# Nanobody mutations at a helical site on an IDEAL domain protein

Target, an IDEAL domain-containing protein from Bacillaceae: MSHLNKHQKNEIVPFTAVTNETSMYQKEAEMVLLKSQISFQKGQLLDKIDKTLINRDEQKFSELSKQYIQLLNQYSYLN

Starting nanobody (VHH): QVQLQESGGGLVQPGGSLRLSCSASGSFSEILEMGWYRQALGKQRELVANITLRGSAYYIDSVKGRFTISRDNAKNMVYLQMNSLKPEDTAVYFCNALAVLGGPGEGAPLYWGQGTQVTVSS

Computed backbone of the complex, before any changes:
């Protein structure tokens, strides 16, 4: 969790530099958590899809592959 | 778009072995299943073997114990090791793949290769 030592300056008041760095750090941490959640969801869907292919369950395969495609499209901006 | 290219077919004597390869290229997010089908002269195309993304394989009874399917997900390759070949195995062998392309409304279409001839003859 860190920090903190950058700032915009020109003024005595330590202003946006500390706040900007902290805000950027918080956004980076939120992005890492989101990517981890999406990676987990992808893995769970792929495992379920794999089982439908093993069992030749066409209806469930179609449902789950649609969910997987929706997940990819919903979060395509992350990568 | 997914392109599949088979290789490794040829002429072999009964009891011999061949290893077929198929490469997948193009634009796709994931290949959920890859497989091999074959079509003998005058017959319908039939499944030989398939393998899921996580590596679970299925074989038809006539090839169990003689054929082994495998895939390399990093290279997007699928292989069919064919041992103890019989004249009845003579056919054109086709690779296929169920691939997710990632676009809205695209589904998981099925793609086919052009085929590679396997001939088992004395």
């Amino acid at each position: 969790m860190s920090h903190l030592n950058k700032h915009q300056k020109n003024e005595i008041v330590p202003f946006t530099a500390v706040t900007n760095e902290t805000s950027m750090y918080q956004k980076e941490a939120e992005m890492v958590l989101l990517k981890s959640q999406i990676s987990f969801q992808k893995g769970q869907l792929l495992d379920k899809i794999d089982k439908t292919l093993i069992n030749r369950d066409e209806q469930k395969f179609s449902e789950l592959s649609k969910q997987y495609i929706q997940l990819l499209n919903q979060y395509s901006y992350l990568n | 778009q997914v392109q599949l290219q088979e290789s490794g077919g040829g002429l072999v004597q009964p009891g011999g072995s061949l290893r077929l390869s198929c490469s997948a290229s193009g634009s796709f997010s994931e290949i959920l299943e890859m497989g091999w089908y074959r079509q003998a002269l005058g017959k319908q195309r039939e499944l030989v073997a398939n393998i899921t993304l996580r590596g679970s394989a299925y074989y038809i009874d006539s090839v169990k114990g003689r054929f082994t399917i495998s895939r390399d997900n990093a290279k997007n390759m699928v292989y069919l090791q064919m041992n103890s070949l019989k004249p009845e195995d003579t056919a054109v062998y086709f690779c296929n793949a169920l691939a997710v392309l990632g676009g809205p409304g695209e589904g998981a279409p099925l793609y086919w290769g052009q085929g590679t001839q396997v001939t088992v003859s004395s």

The site was largely helical, with hydrophobic target residues L46, I49, L53, I54, F61, Y68 and I69 alongside charged D47, D50 and, in a loop, R56. All three binder CDRs touched it. Numbering is sequential along each chain rather than by an antibody scheme.

All structures and binding changes were computed, not measured. Each mutant was built from and compared with the parent, the best design at that point.

## E30V+T52F+S56H+P104R

Binder T52 hydrogen-bonded to target D50 and binder S56 contacted target I54, while binder E30 grazed target L46 and Y68 and binder P104 grazed target N73. The predicted call was reduced binding.

Binder V30 settled against target L46 and Y68, and binder F52 against target L53 and I54. Phenylalanine could not keep the hydrogen bond to target D50, a loss that may have outweighed the added packing.

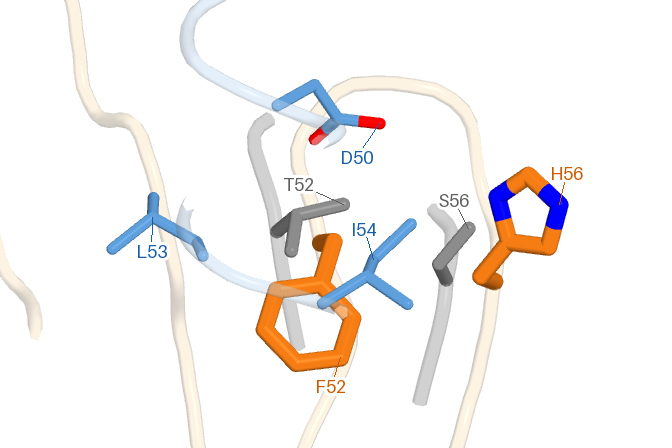
T52F+S56H beside target D50, L53 and I54, with old side chains gray, new ones orange and target residues blue. Only one of the repeated predictions is pictured each time, with dashes for its possible hydrogen bonds; only those that persist from model to model count as bonds in the text.

## L32G+R54H+V100L+G107Y

Binder L32 rested on target I49 and F61, and binder R54 formed a salt bridge with target D47. Binder V100 met target Y68 and I69, the latter also brushed by binder G107. Assuming the binder acquired these mutations, the modelled complex would be far less stable.

No reliable pose emerged. Removing the leucine side chain from a hydrophobic patch was one plausible cause.

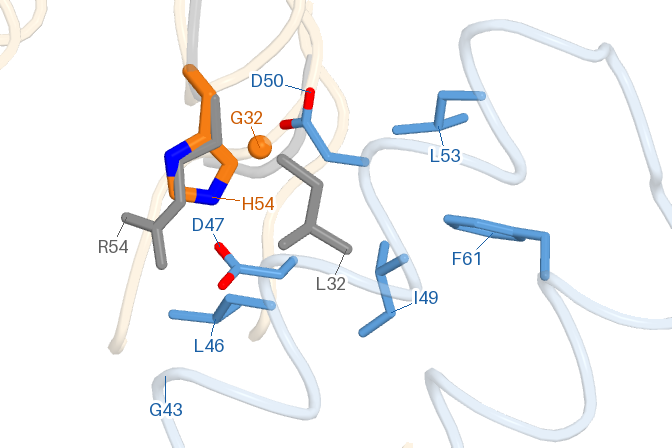
R54H+L32G overlaid on the parent's pose, near target D47, I49, D50 and F61.

## L32E+L53V+L98K+G107L

Binder L32 and L98 shared target F61, binder L53 lay against target L46, and binder G107 skimmed target I69. It seemed that this set left predicted affinity far lower.

The binder could not be placed with confidence. Charges are costly to bury, so glutamate and lysine probably suited the surface around target F61 poorly.

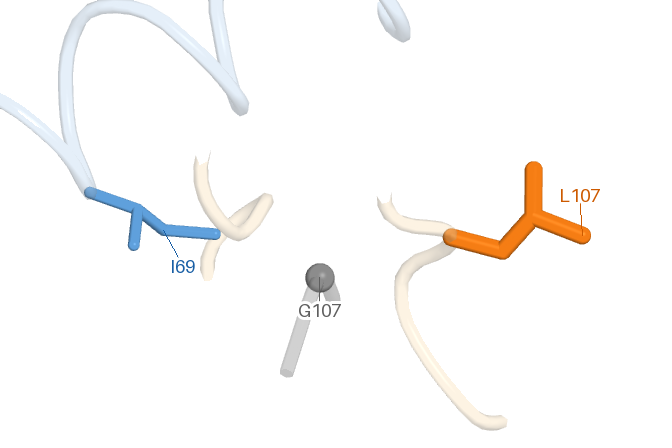
G107L overlaid on the parent's pose, near target I69.

## L32I+L98F

Both binder leucines contacted target F61, and binder L32 also reached target I49. The prediction was sharply reduced binding.

The pose became uncertain although both replacements were hydrophobic. Shape may therefore have mattered here, since isoleucine branches closer to the backbone and phenylalanine is larger.

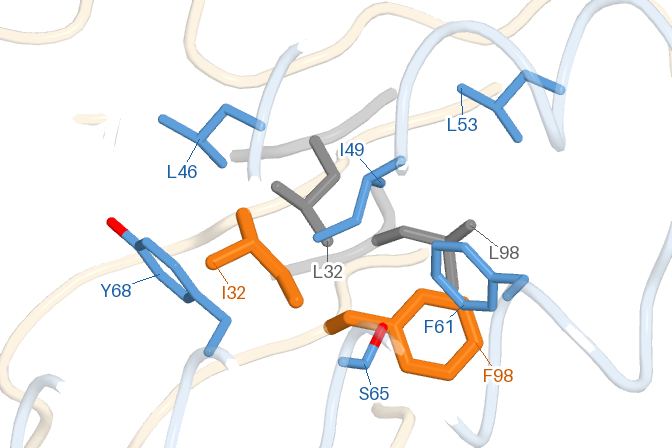
L32I+L98F near target I49, L53 and F61.

## E30D+E106Y

Binder E30 only grazed target L46 and Y68, and binder E106 had no consistent contact. With these mutations, the complex was expected to be more stable, and the mutant became the parent.

Binder D30 packed against and hydrogen-bonded to target Y68. Binder Y106 brushed target I69, which binder V100 no longer packed against. The shorter acid may have positioned its carboxylate better, although neither mutation was tested alone.

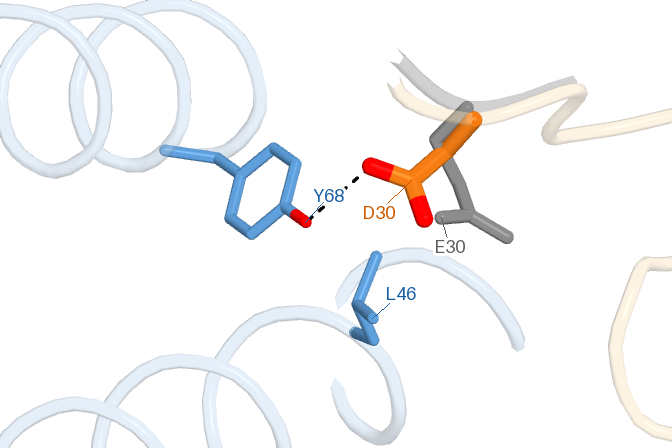
E30D near target L46 and Y68.

## L98Y+G107Q

Binder L98 sat against target F61, and binder G107 lightly touched target I69. The pair appeared to leave predicted affinity much lower.

No dependable pose was found. Tyrosine may have fitted the leucine's space poorly, or CDR3 may have needed the backbone freedom of glycine.

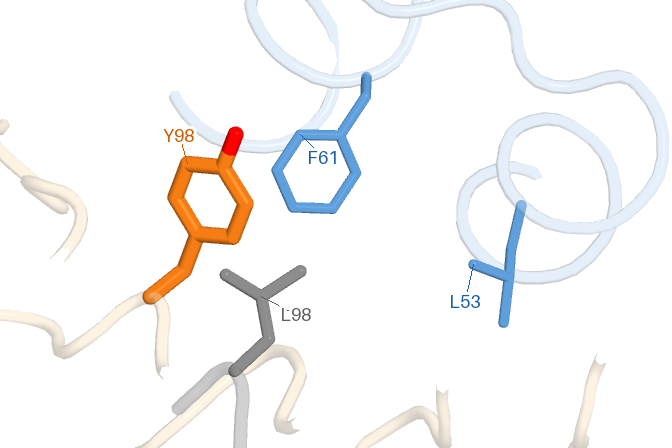
L98Y near target L53 and F61.

## R54I+S56H

Binder R54 paired with target D47 and contacted target D50 through packing and a backbone hydrogen bond. Binder S56 met target I54. The computed verdict was much weaker binding.

The binding mode was unresolved. Isoleucine could not form the salt bridge, and its branching may have strained CDR2, but histidine's contribution could not be separated.

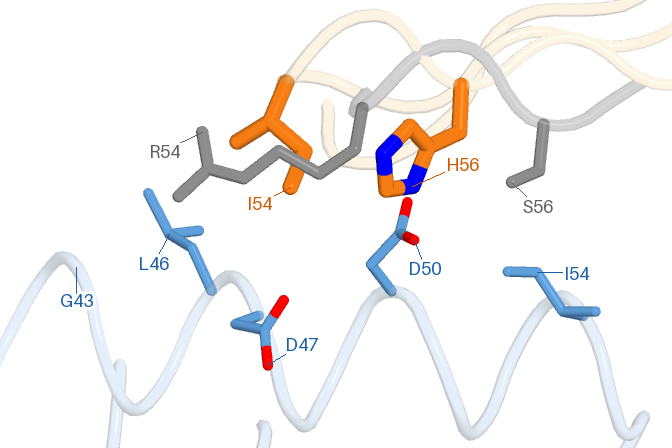
R54I+S56H near target D47, D50 and I54.

## L32K+N50K+R54K+Y106N

Binder L32 covered target I49 and F61, and binder R54 paired with target D47. Binder N50 and Y106 had marginal contacts with target R56 and I69, respectively. Given these mutations, the complex was predicted to be far less stable.

No convincing pose remained. Binder K32 would have brought charge to a hydrophobic patch, and binder K50 might have repelled target R56.

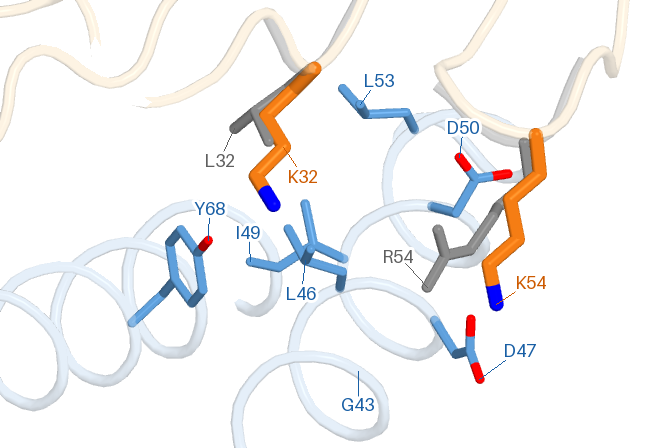
R54K+L32K overlaid on the parent's pose, near target D47, I49 and D50.

## I31V+R54F+S56A+G107R

Binder I31 had no persistent contact, while binder R54 engaged target D47 and D50. Binder S56 contacted target I54, and binder G107 skimmed target I69. The combination seemed to leave modelled affinity lower.

Binder F54 traded the salt bridge for packing across target L46, D47 and D50, and kept the backbone hydrogen bond. Binder V100 regained target I69, and the other mutated positions kept similar contacts. These changes did not clearly explain the decline.

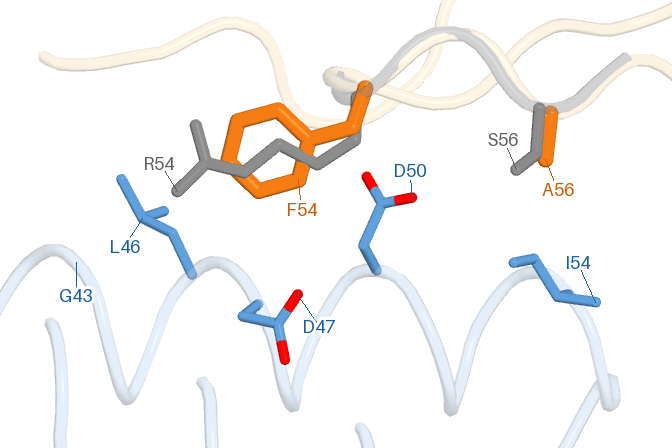
R54F+S56A near target L46, D47, D50 and I54.

## S56L+G107S

Binder S56 lay against target I54, and binder G107 was just within reach of target I69. The predicted call was greatly reduced binding.

The pose was unreliable. Leucine may have crowded target I54, but the repeated declines when binder G107 was replaced also implicated CDR3 conformation.

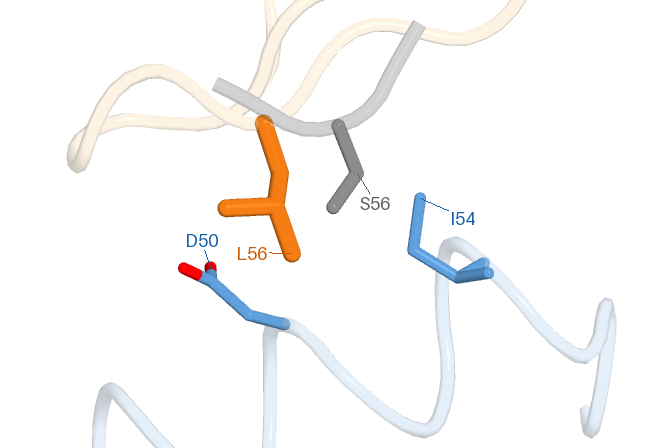
S56L near target D50 and I54.

## R54I+G107H

Binder R54 bridged to target D47 and bound target D50, while binder G107 brushed target I69. Assuming both mutations, the computed complex would be much less stable.

No pose could be trusted. Both isoleucine at binder position 54 and replacement of binder G107 had accompanied earlier declines, so either could have contributed.

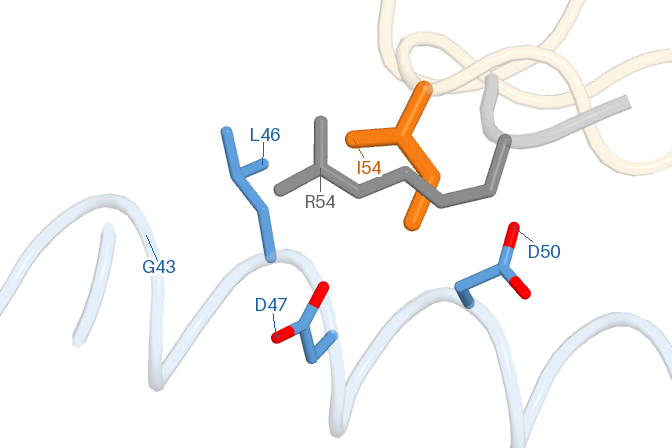
R54I near target L46, D47 and D50.

## T52D+V100I+G103V+A108G

Binder T52 hydrogen-bonded to target D50, and binder V100 and A108 rested on target Y68 and F61, respectively. Binder G103 grazed target I69 and N73. It seemed that these mutations left predicted affinity far lower.

The binder had no well-defined placement. Binder D52 would have faced a like charge in target D50, and binder G108 lacked the methyl group that had met target F61.

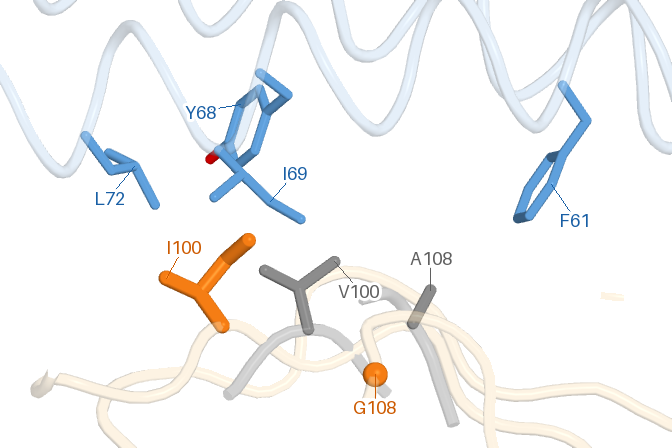
V100I+A108G near target F61, Y68 and I69.

## S29A+L53I+R54K+P104F

Binder L53 packed against target L46, binder R54 paired with target D47, and both made backbone hydrogen bonds to target D50. Binder S29 grazed target Y68 and L72, and binder P104 grazed target N73. The model called for much weaker binding.

Binder K54 kept the salt bridge, but binder I53 made only glancing contact and both backbone bonds disappeared. Isoleucine may have shifted CDR2, and a new hydrogen bond from binder S56 to target D50 apparently did not compensate.

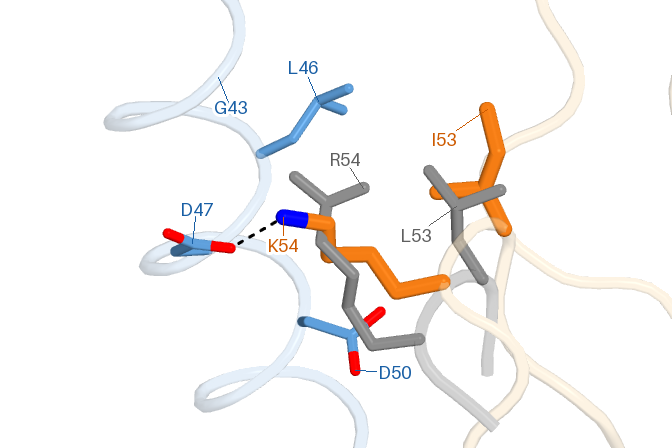
R54K+L53I near target L46, D47 and D50.

## E33N+L53F+R54Y+V100I

Binder E33 and R54 formed salt bridges with target R56 and D47, respectively. Binder L53 met target L46, and binder V100 met target Y68. With this set, the complex was expected to be far less stable.

No credible pose was obtained. Neither salt bridge could have survived, and adjacent aromatic rings may have overfilled the CDR2 contact.

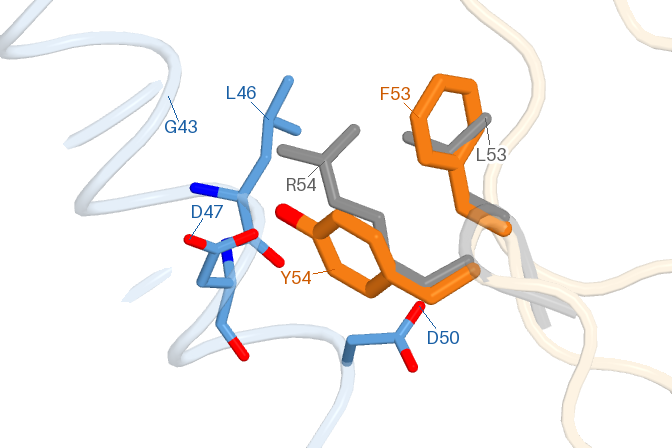
R54Y+L53F overlaid on the parent's pose, near target L46, D47 and D50.

## R54K+G103M+P104V+Y106F

Binder R54 engaged target D47 and D50, while binder G103, P104 and Y106 lightly touched the surface around target I69 and N73. The mutations appeared to leave computed affinity lower.

Binder K54 preserved the arginine's interactions, binder M103 packed against target N73 and S76, and binder V104 lost steady contact. The contacts offered little explanation, though replacing glycine and proline may have altered CDR3's preferred shape.

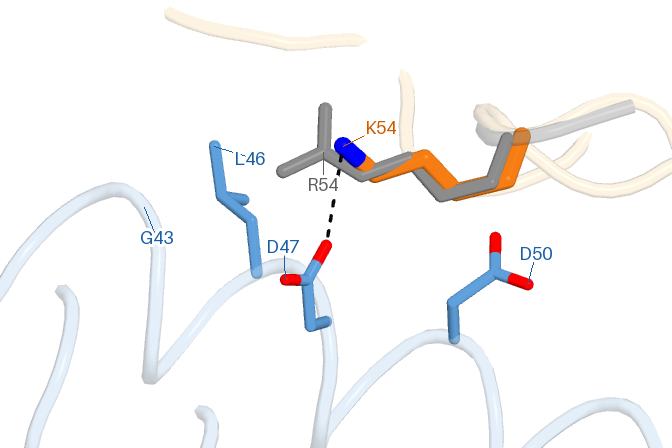
R54K near target D47 and D50.

## E33I+L98Y

Binder E33 contacted target L53 and formed a salt bridge with target R56, while binder L98 rested on target F61. The predicted call was greatly reduced binding.

Both new side chains packed against target F61, but the salt bridge was gone. Binder L53 and R54 also lost their backbone hydrogen bonds to target D50, suggesting that the added packing came with a displaced CDR2.

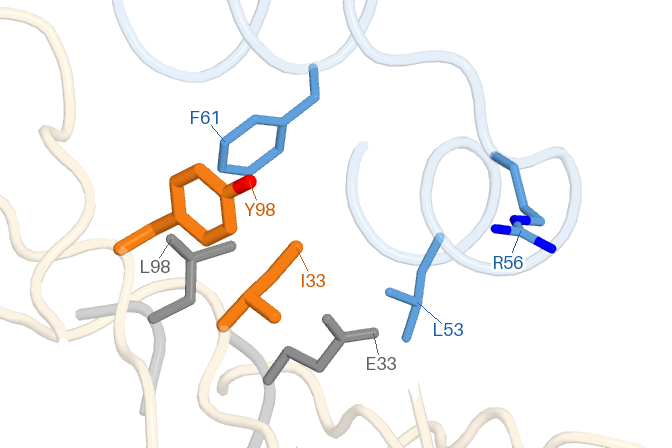
E33I+L98Y near target L53, R56 and F61.

## R54F+V100I+G105N+A108V

Binder R54 engaged target D47 and D50, binder V100 met target Y68, and binder A108 met target F61. Binder G105 had no steady contact. Assuming the binder acquired these mutations, the modelled complex would be more stable, and the mutant became the parent.

Binder F54 spread across target L46, D47 and D50, retaining the backbone hydrogen bond. Binder I100 reached target S65, Y68 and I69, binder V108 stayed on target F61, and binder N105 remained uninvolved. Binder S29, D30 and Y106 gained packing against target L72, L46 and I69, respectively.

Broader packing probably offset the lost salt bridge. R54F and V100I had each appeared in lower-ranked mutants, so the gain could be assigned only to the combination.

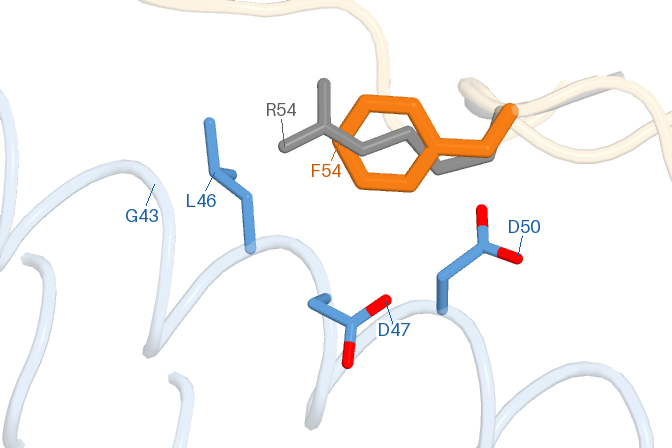
R54F near target L46, D47 and D50.

## The resulting design and what the target favored

The best design carried E30D+R54F+V100I+G105N+E106Y+A108V. It ranked far above the starting nanobody, with a confidently predicted interface.

Final nanobody: QVQLQESGGGLVQPGGSLRLSCSASGSFSDILEMGWYRQALGKQRELVANITLFGSAYYIDSVKGRFTISRDNAKNMVYLQMNSLKPEDTAVYFCNALAILGGPNYGVPLYWGQGTQVTVSS

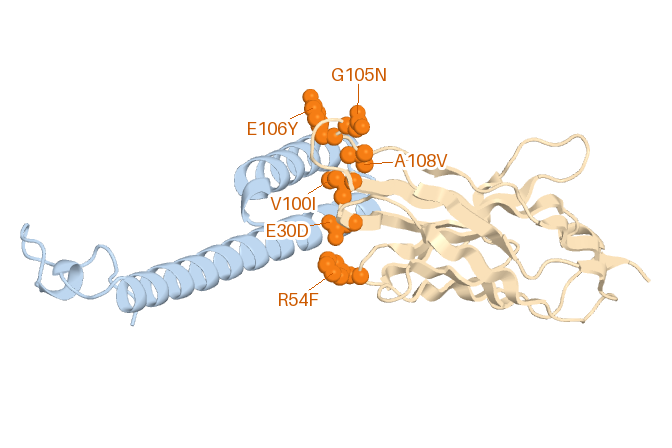
The final complex, with the target pale blue, the binder pale orange and side chains that differ from the start as orange spheres.

The predictions favored closely fitted hydrophobic side chains. Binder L32, L98 and V108 covered target F61, binder L53 and F54 covered target L46, and binder I100 and Y106 met target I69. The salt bridge to target D47 was dispensable in the best combination.

They also favored specific polar anchors: binder D30 to target Y68, binder E33 to target R56, and binder T52 and the backbone of positions 53 and 54 to target D50. Binder S56 supplied a small side chain against target I54, and the backbone of binder G103 hydrogen-bonded to target N73.

The predictions argued against charge at binder positions 32 and 98, an acid facing target D50, and isoleucine at binder position 54. Every mutant that replaced binder L32, E33, T52, L53, S56, L98 or G107 ranked lower. Because mutations always came in groups, these patterns supported keeping those residues without establishing that each was essential.